# Fitting a helical minibinder to a GyrI-like domain

A tryptophan on a β-strand is the most distinctive residue of this site, which belongs to a GyrI-like domain-containing protein from Streptomyces. Around it lie other aromatic side chains and helices rich in alanine and leucine. The binder is a 64-residue miniprotein with two helices.

Target sequence: LGRTQLAVEALRELLDPEAERTAALDVMPAQQVFAVSLDVPEGADLSWYDSAMRDLDAAAGRRPVLPAGGRYEHELFTEGHGRATVYLPADVPLPPGAPDTVRELRLPRRTAVVATHLGPHDDLDLTYGAVGSFAARNGLRAQSIVEEVYLVGPRDTDEPDRWRTLVAWLVEPDAD

Starting binder sequence: RTVREYYEKYELIVEVLKEAIEFKEENGFDEEEIEELKELLKDFERRRDFFREVYLFVRWRFGK

Here is the predicted structure of the unmutated complex.
Amino acid sequence: LGRTQLAVEALRELLDPEAERTAALDVMPAQQVFAVSLDVPEGADLSWYDSAMRDLDAAAGRRPVLPAGGRYEHELFTEGHGRATVYLPADVPLPPGAPDTVRELRLPRRTAVVATHLGPHDDLDLTYGAVGSFAARNGLRAQSIVEEVYLVGPRDTDEPDRWRTLVAWLVEPDAD
Amino acid sequence: RTVREYYEKYELIVEVLKEAIEFKEENGFDEEEIEELKELLKDFERRRDFFREVYLFVRWRFGK
């Protein structure tokens, strides 16, 4: 009855090329990083991120500020707890005396649906909606990892209106 | 449009496709037509499943 009509309307809305054009399929290059990986418990606030970032800053010293990133594995959102990695780009070996939580890591070349979010993180979920819409419309398969790169973030400015966040939802590359 | 709204729309489409397939199977409709609907169902189930992951991430990351 009405359910069929509702489904047709839902389909029309999902197929309409609305303003989801901010997302795109891209390849993120392999990248050497300093990284802190940890298991985030259920219900945790963001203090784990702040703590990891302090360790990374200590390891990097007073270098030019490079964009920090976060890498979130599937269990974090499906189970409510799991593995997160906070990272900074690295162009030198890890110096002696770096915190023992910091290690060298090479992020692989990876395919992702990406979008750049301007401003406060309060509505960052809408940017994930655009990423999801792009992926769903194009039949892409999730690779169980989400990355956020803080191109301009709290480490750079106290003005959230100036923040710029790259969102990357990793997907399996097309098979042949 | 919110991630939850996207997910709910895909869920509705998937459920309606399942109902349509069941009805047509029970009433002896053309097998080729039914197979086409089953292919479409698989496609929308994949889309729904991707958006379910996005919904779960947004819930974890932002508390909705």

Every structure and every effect on binding described here is computed, not measured. Each mutant is compared with the parent sequence, meaning the best design up to that point. Substitutions are always in the binder.

## 1. F57H

F57H ranks far lower than the parent sequence. The binder's F57, on helix 2, nestles among the target's Y72, F77, Y128, V146 and W169. With histidine there, no reliable binding arrangement is predicted. A smaller, more polar ring probably suits this hydrophobic pocket poorly, and F57 stays.

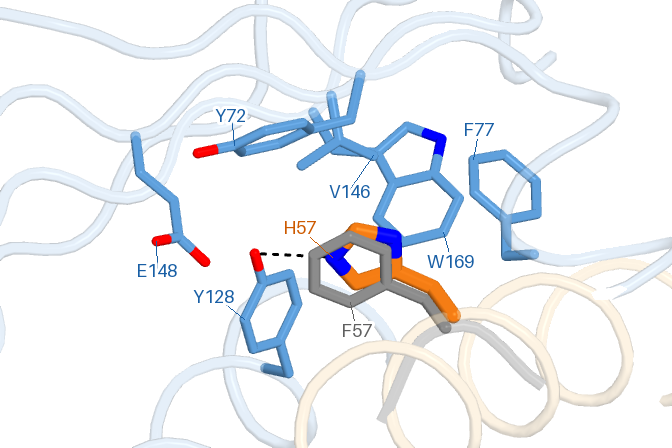
F57H, with the old side chain in gray, the new one in orange, and target residues including Y72, F77, Y128 and W169 in blue. Throughout, dashed lines are the polar contacts of just the one model drawn; the text counts only contacts that most of the models share.

## 2. Y6K and V16I

Together, Y6K and V16I score above the parent sequence. On helix 1, Y6 lies against the target's L14, G129 and S133. Lysine keeps the L14 contact and hydrogen-bonds to S133, a pairing suited to its long carbon chain and polar tip. Isoleucine at 16 touches the target's R3 and A7, as valine does. The new hydrogen bond may help, but this mutant cannot separate the substitutions. Both are carried forward.

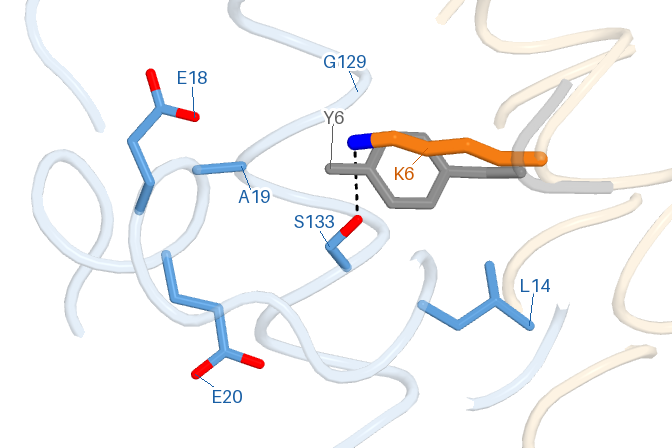
Y6K beside the target's L14, G129 and S133.

## 3. V3R and F57I

The mutant carrying V3R and F57I falls far below the parent sequence, and its placement on the target is uncertain. V3, on helix 1, only grazes the target's D125 and G129, whereas F57 fills the aromatic pocket. Exchanging that flat ring for a branched chain is the likelier cause, although the bulky arginine could contribute. Neither is kept.

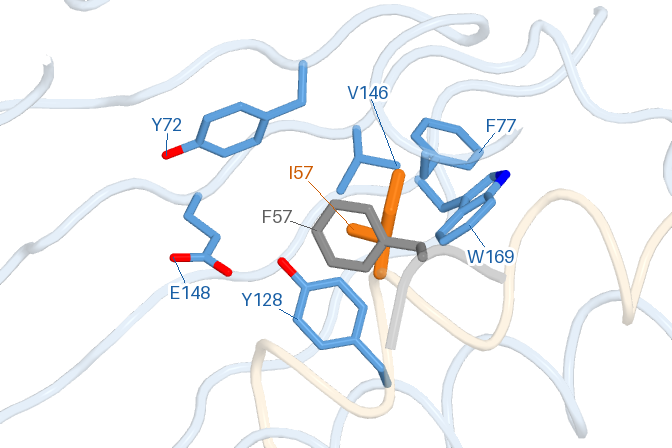
F57I laid onto the parent's pose, among the target's Y72, F77, Y128 and W169.

## 4. F51M

With F51M, the design ranks higher. F51, on helix 2, covers the target's G132 and S133, while methionine retains only G132. Elsewhere, the binder's K6 gains a hydrogen bond to the backbone of target G129 but leaves L14, and the binder's R47 loses contact with target R137. A flexible chain may fit this shallow helical surface more easily than a rigid ring. M51 joins the parent sequence.

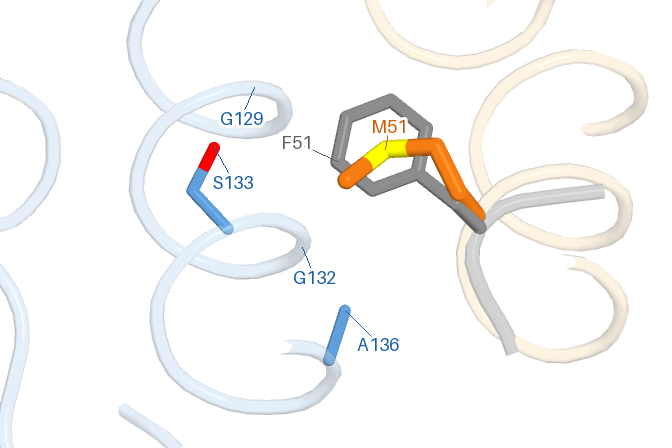
F51M near the target's G129, G132, S133 and A136.

## 5. R1M

R1M lifts the design above the parent sequence. In that parent, the N-terminal arginine merely brushes the target's L126. Methionine instead settles against the target's E13 and L14, and the binder's K6 returns to L14, although its R47 loses hydrogen bonds to the target backbone. Better nonpolar cover for L14 plausibly explains the gain. M1 is retained.

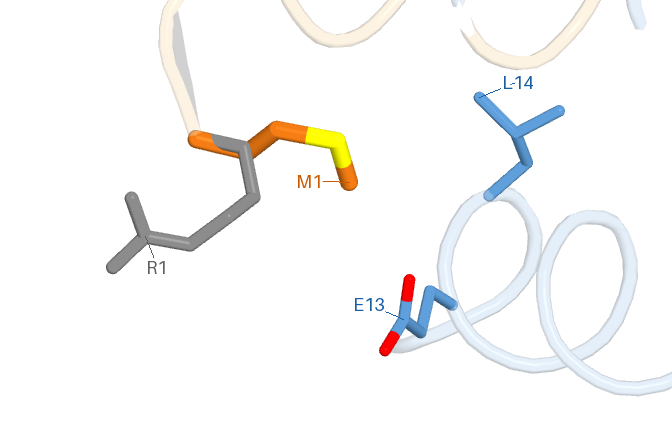
R1M next to the target's E13 and L14.

## 6. V54A

V54A scores far below the parent sequence. V54, on helix 2, spans the target's Y128 and W169, but alanine reaches only W169. Removing two methyl groups probably leaves a gap beside the pocket that holds the binder's F57. Valine remains.

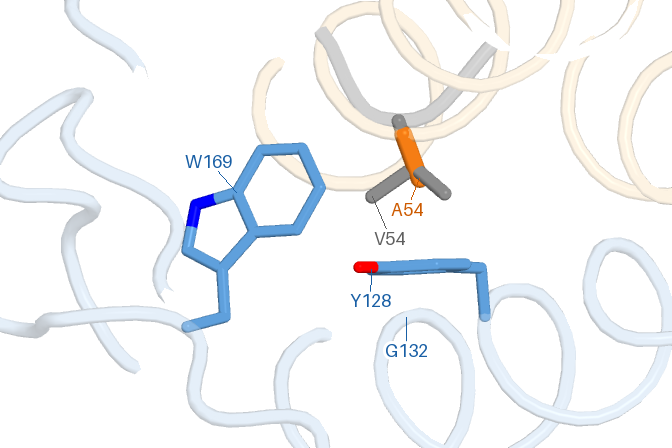
V54A with the target's Y128, G132 and W169.

## 7. L56Q

L56Q ranks about level with the parent sequence. Leucine, on helix 2, rests against the target's F77 and T78, which glutamine scarcely reaches. This contact seems to be peripheral, since weakening it costs so little. The parent sequence keeps L56.

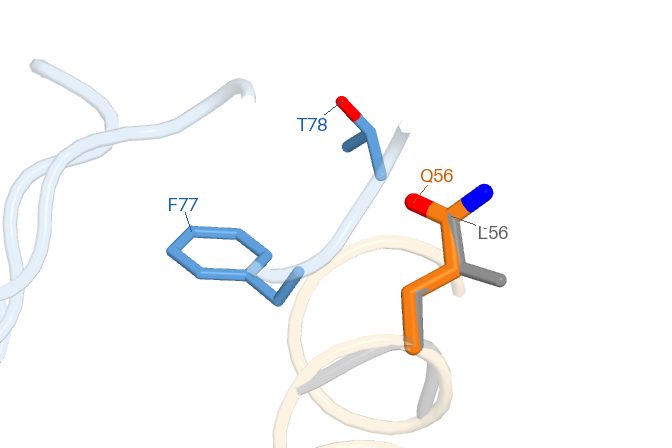
L56Q beside the target's F77 and T78.

## 8. R47M and R61S

Combining R47M and R61S on helix 2 gives a mutant that ranks lower. Methionine preserves the contact of R47 with the target's A136. Serine, however, gives up the salt bridge from R61 to the target's E148 and finds no lasting partner. The lost charge pair is a reasonable suspect, though the two effects are not separated. Both arginines stay.

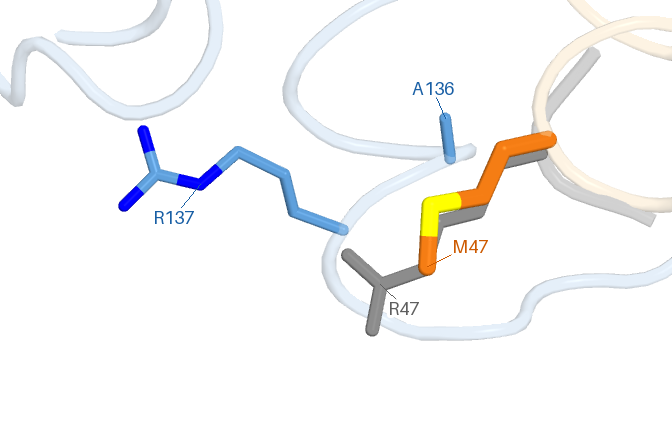
R47M near the target's A136 and R137.

## 9. R61L

On its own, R61L scores below the parent sequence. Leucine trades the salt bridge with target E148 for contact with the target's L124 and Y128. Its binder neighbors also lose contacts, W60 with target Y72 and F62 with target Y128. Nonpolar packing apparently cannot replace the charge pair here, so R61 is retained.

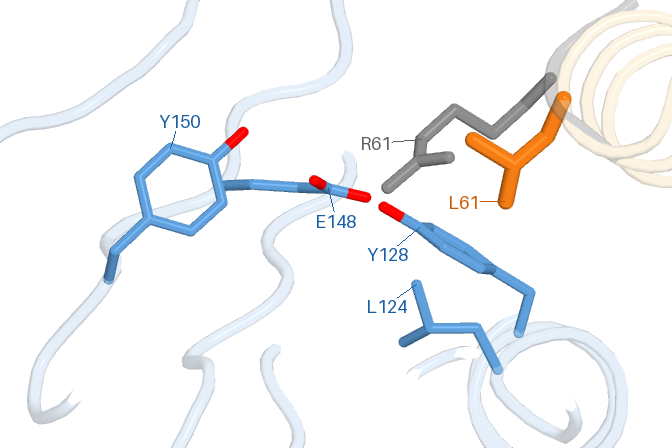
R61L among the target's L124, Y128, E148 and Y150.

## 10. E53L

E53L leaves the ranking essentially unchanged. E53, on helix 2, hydrogen-bonds to the target's S144 and leans on W169. Leucine cannot form that bond, but it keeps W169 and adds the target's F77. The polar loss and nonpolar gain may cancel. Glutamate stays.

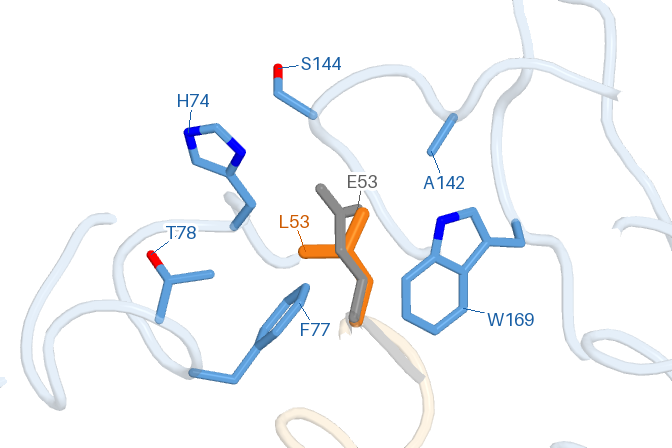
E53L with the target's F77, S144 and W169.

## 11. I16V

Reverting with I16V scores about the same as the parent sequence. Both side chains meet the target's R3 and A7, so the extra carbon of isoleucine seems to matter little. This points to Y6K as the source of the gain in mutant 2, although the background has since changed. I16 remains.

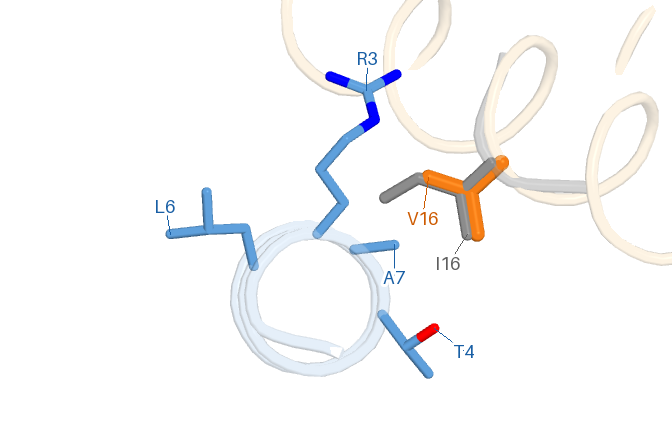
I16V against the target's R3 and A7.

## 12. I13Y

The I13Y mutant ranks lower. I13, on helix 1, fits against the target's A7, A10 and L11, while tyrosine holds only L11. The binder's M1, K6 and K9 also lose contact with the target's E13, L14 and A10, respectively. The ring is probably too bulky to let the two helices lie close together. Isoleucine is kept.

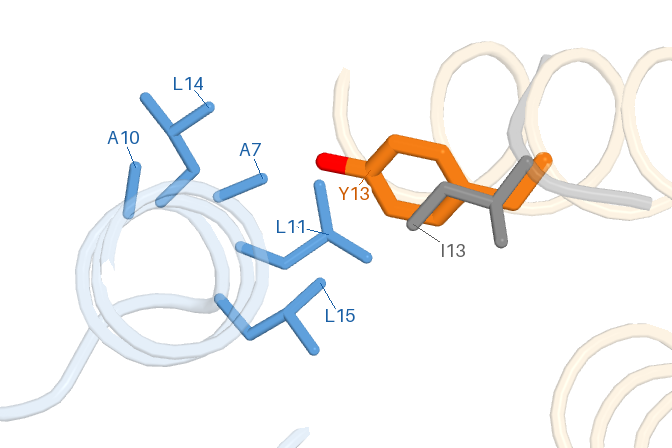
I13Y facing the target's A7, A10, L11 and L14.

## 13. V3H

V3H places the design below the parent sequence. Valine only skims the target's D125, Y128 and G129, and histidine skims G129 alone. That small difference explains little, but other contacts disappear too: binder K6 with the backbone of target G129, binder V54 with target Y128, and binder V58 with target D125. The larger side chain may nudge its neighbors out of position. V3 stays.

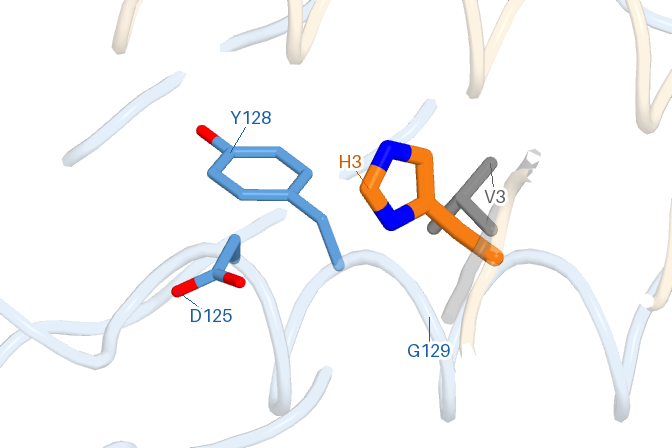
V3H near the target's D125, Y128 and G129.

## 14. V58G

V58G also scores lower than the parent sequence. V58, on helix 2, sits against the target's D125 and Y128, whereas glycine makes no persistent contact. Glycine also tends to destabilize helices, so both lost packing and a looser backbone could contribute. The substitution is dropped.

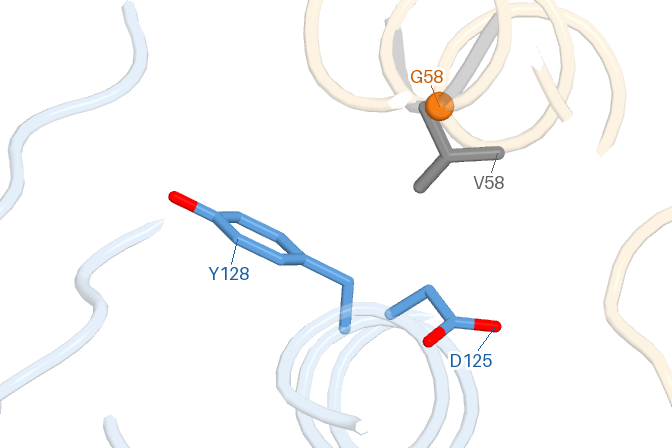
V58G opposite the target's D125 and Y128.

## 15. K6Y and R47L

K6Y with R47L ranks far below the parent sequence. Tyrosine lies against the target's L14, G129 and S133 and hydrogen-bonds to its D16, but lysine's bonds to G129 and S133 are gone. Leucine at 47 still touches the target's A136, while the binder's F50 loses the target's L140 and R141. The result agrees with a preference for lysine at 6, yet R47L may share the responsibility. Neither is adopted.

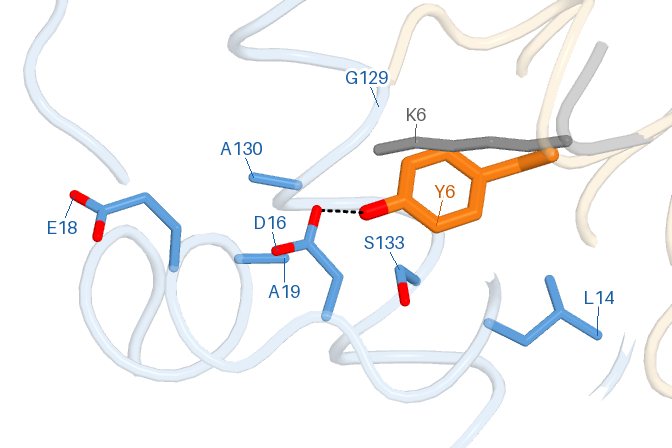
K6Y with the target's L14, D16, G129 and S133.

## 16. Y10H

Y10H ranks roughly even with the parent sequence. Y10, on helix 1, reaches the target's L14 and A136, and the smaller histidine keeps only L14. The reach to A136 therefore seems dispensable. Tyrosine is left in place.

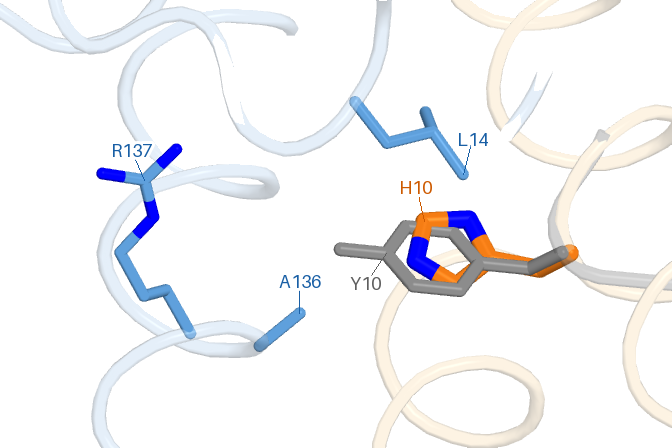
Y10H near the target's L14, A136 and R137.

## 17. F57P

F57P scores far below the parent sequence, and no dependable complex is modelled. Proline removes the ring that sits between the target's Y72, F77, Y128, V146 and W169. It also lacks the backbone NH needed for helical hydrogen bonding, so it may distort helix 2 as well as empty the pocket. F57 is retained.

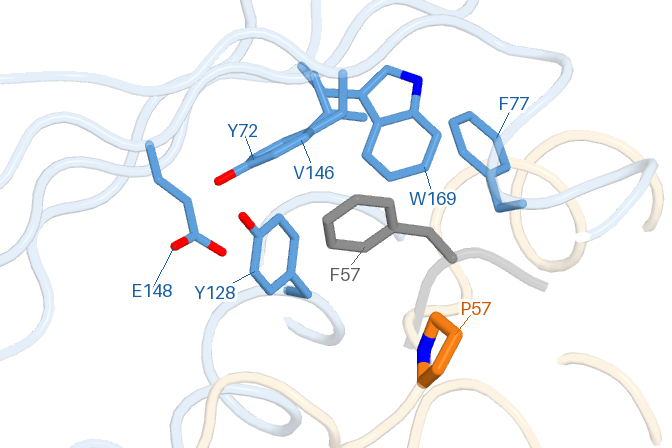
F57P laid onto the parent's pose, among the target's Y72, F77, Y128 and W169.

## 18. F57L and R61E

The pair F57L and R61E ranks far lower than the parent sequence. Leucine keeps the target's F77, Y128, V146 and W169 but misses Y72, which the binder's W60 also loses. Glutamate at 61 replaces the salt bridge with a negative charge close to the target's E148. Incomplete filling and repulsion are both plausible, and their shares are unknown. Neither substitution is kept.

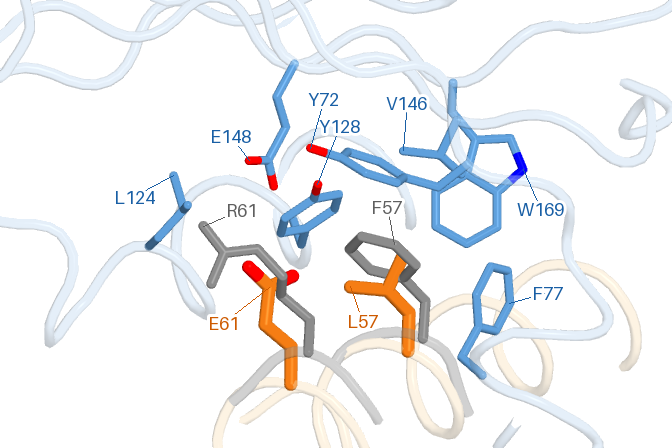
F57L and R61E with the target's Y72, F77, Y128, E148 and W169.

## The resulting design

The best design is mutant 5, which carries R1M, Y6K, V16I and F51M. It ranks far higher than the starting binder, and its interface is predicted with confidence.

Final binder sequence: MTVREKYEKYELIVEILKEAIEFKEENGFDEEEIEELKELLKDFERRRDFMREVYLFVRWRFGK

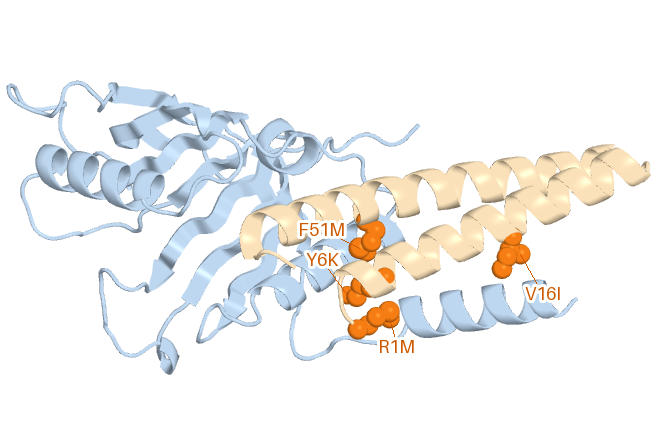
The whole final complex, with the target in pale blue, the binder in pale orange and the side chains that differ from the start as orange spheres.

## What this target wants from a binder

The predictions favor a hydrophobic core on helix 2, centered on phenylalanine at 57 in the pocket formed by the target's Y72, F77, Y128, V146 and W169. Every mutant that replaces it ranks far lower, although the isoleucine and leucine versions carry second substitutions. Valines at 54 and 58 support it against target Y128, and arginine at 61 pairs with target E148. The binder's F50, W60 and F62 extend this surface in the models but are not themselves varied.

Along the target's helices, the predictions favor compact or flexible side chains: isoleucine at 13 against the target's A7, A10 and L11, methionine at 1 over target L14, methionine at 51 over target G132, and probably lysine at 6 for its hydrogen bonds to the target's G129 and S133. Binder positions 10, 16, 53 and 56 tolerate the alternatives tried.

The changes predicted to be unfavorable are replacing F57, shrinking V54 or V58, removing the positive charge at 61, and putting the bulkier histidine at 3 or tyrosine at 13.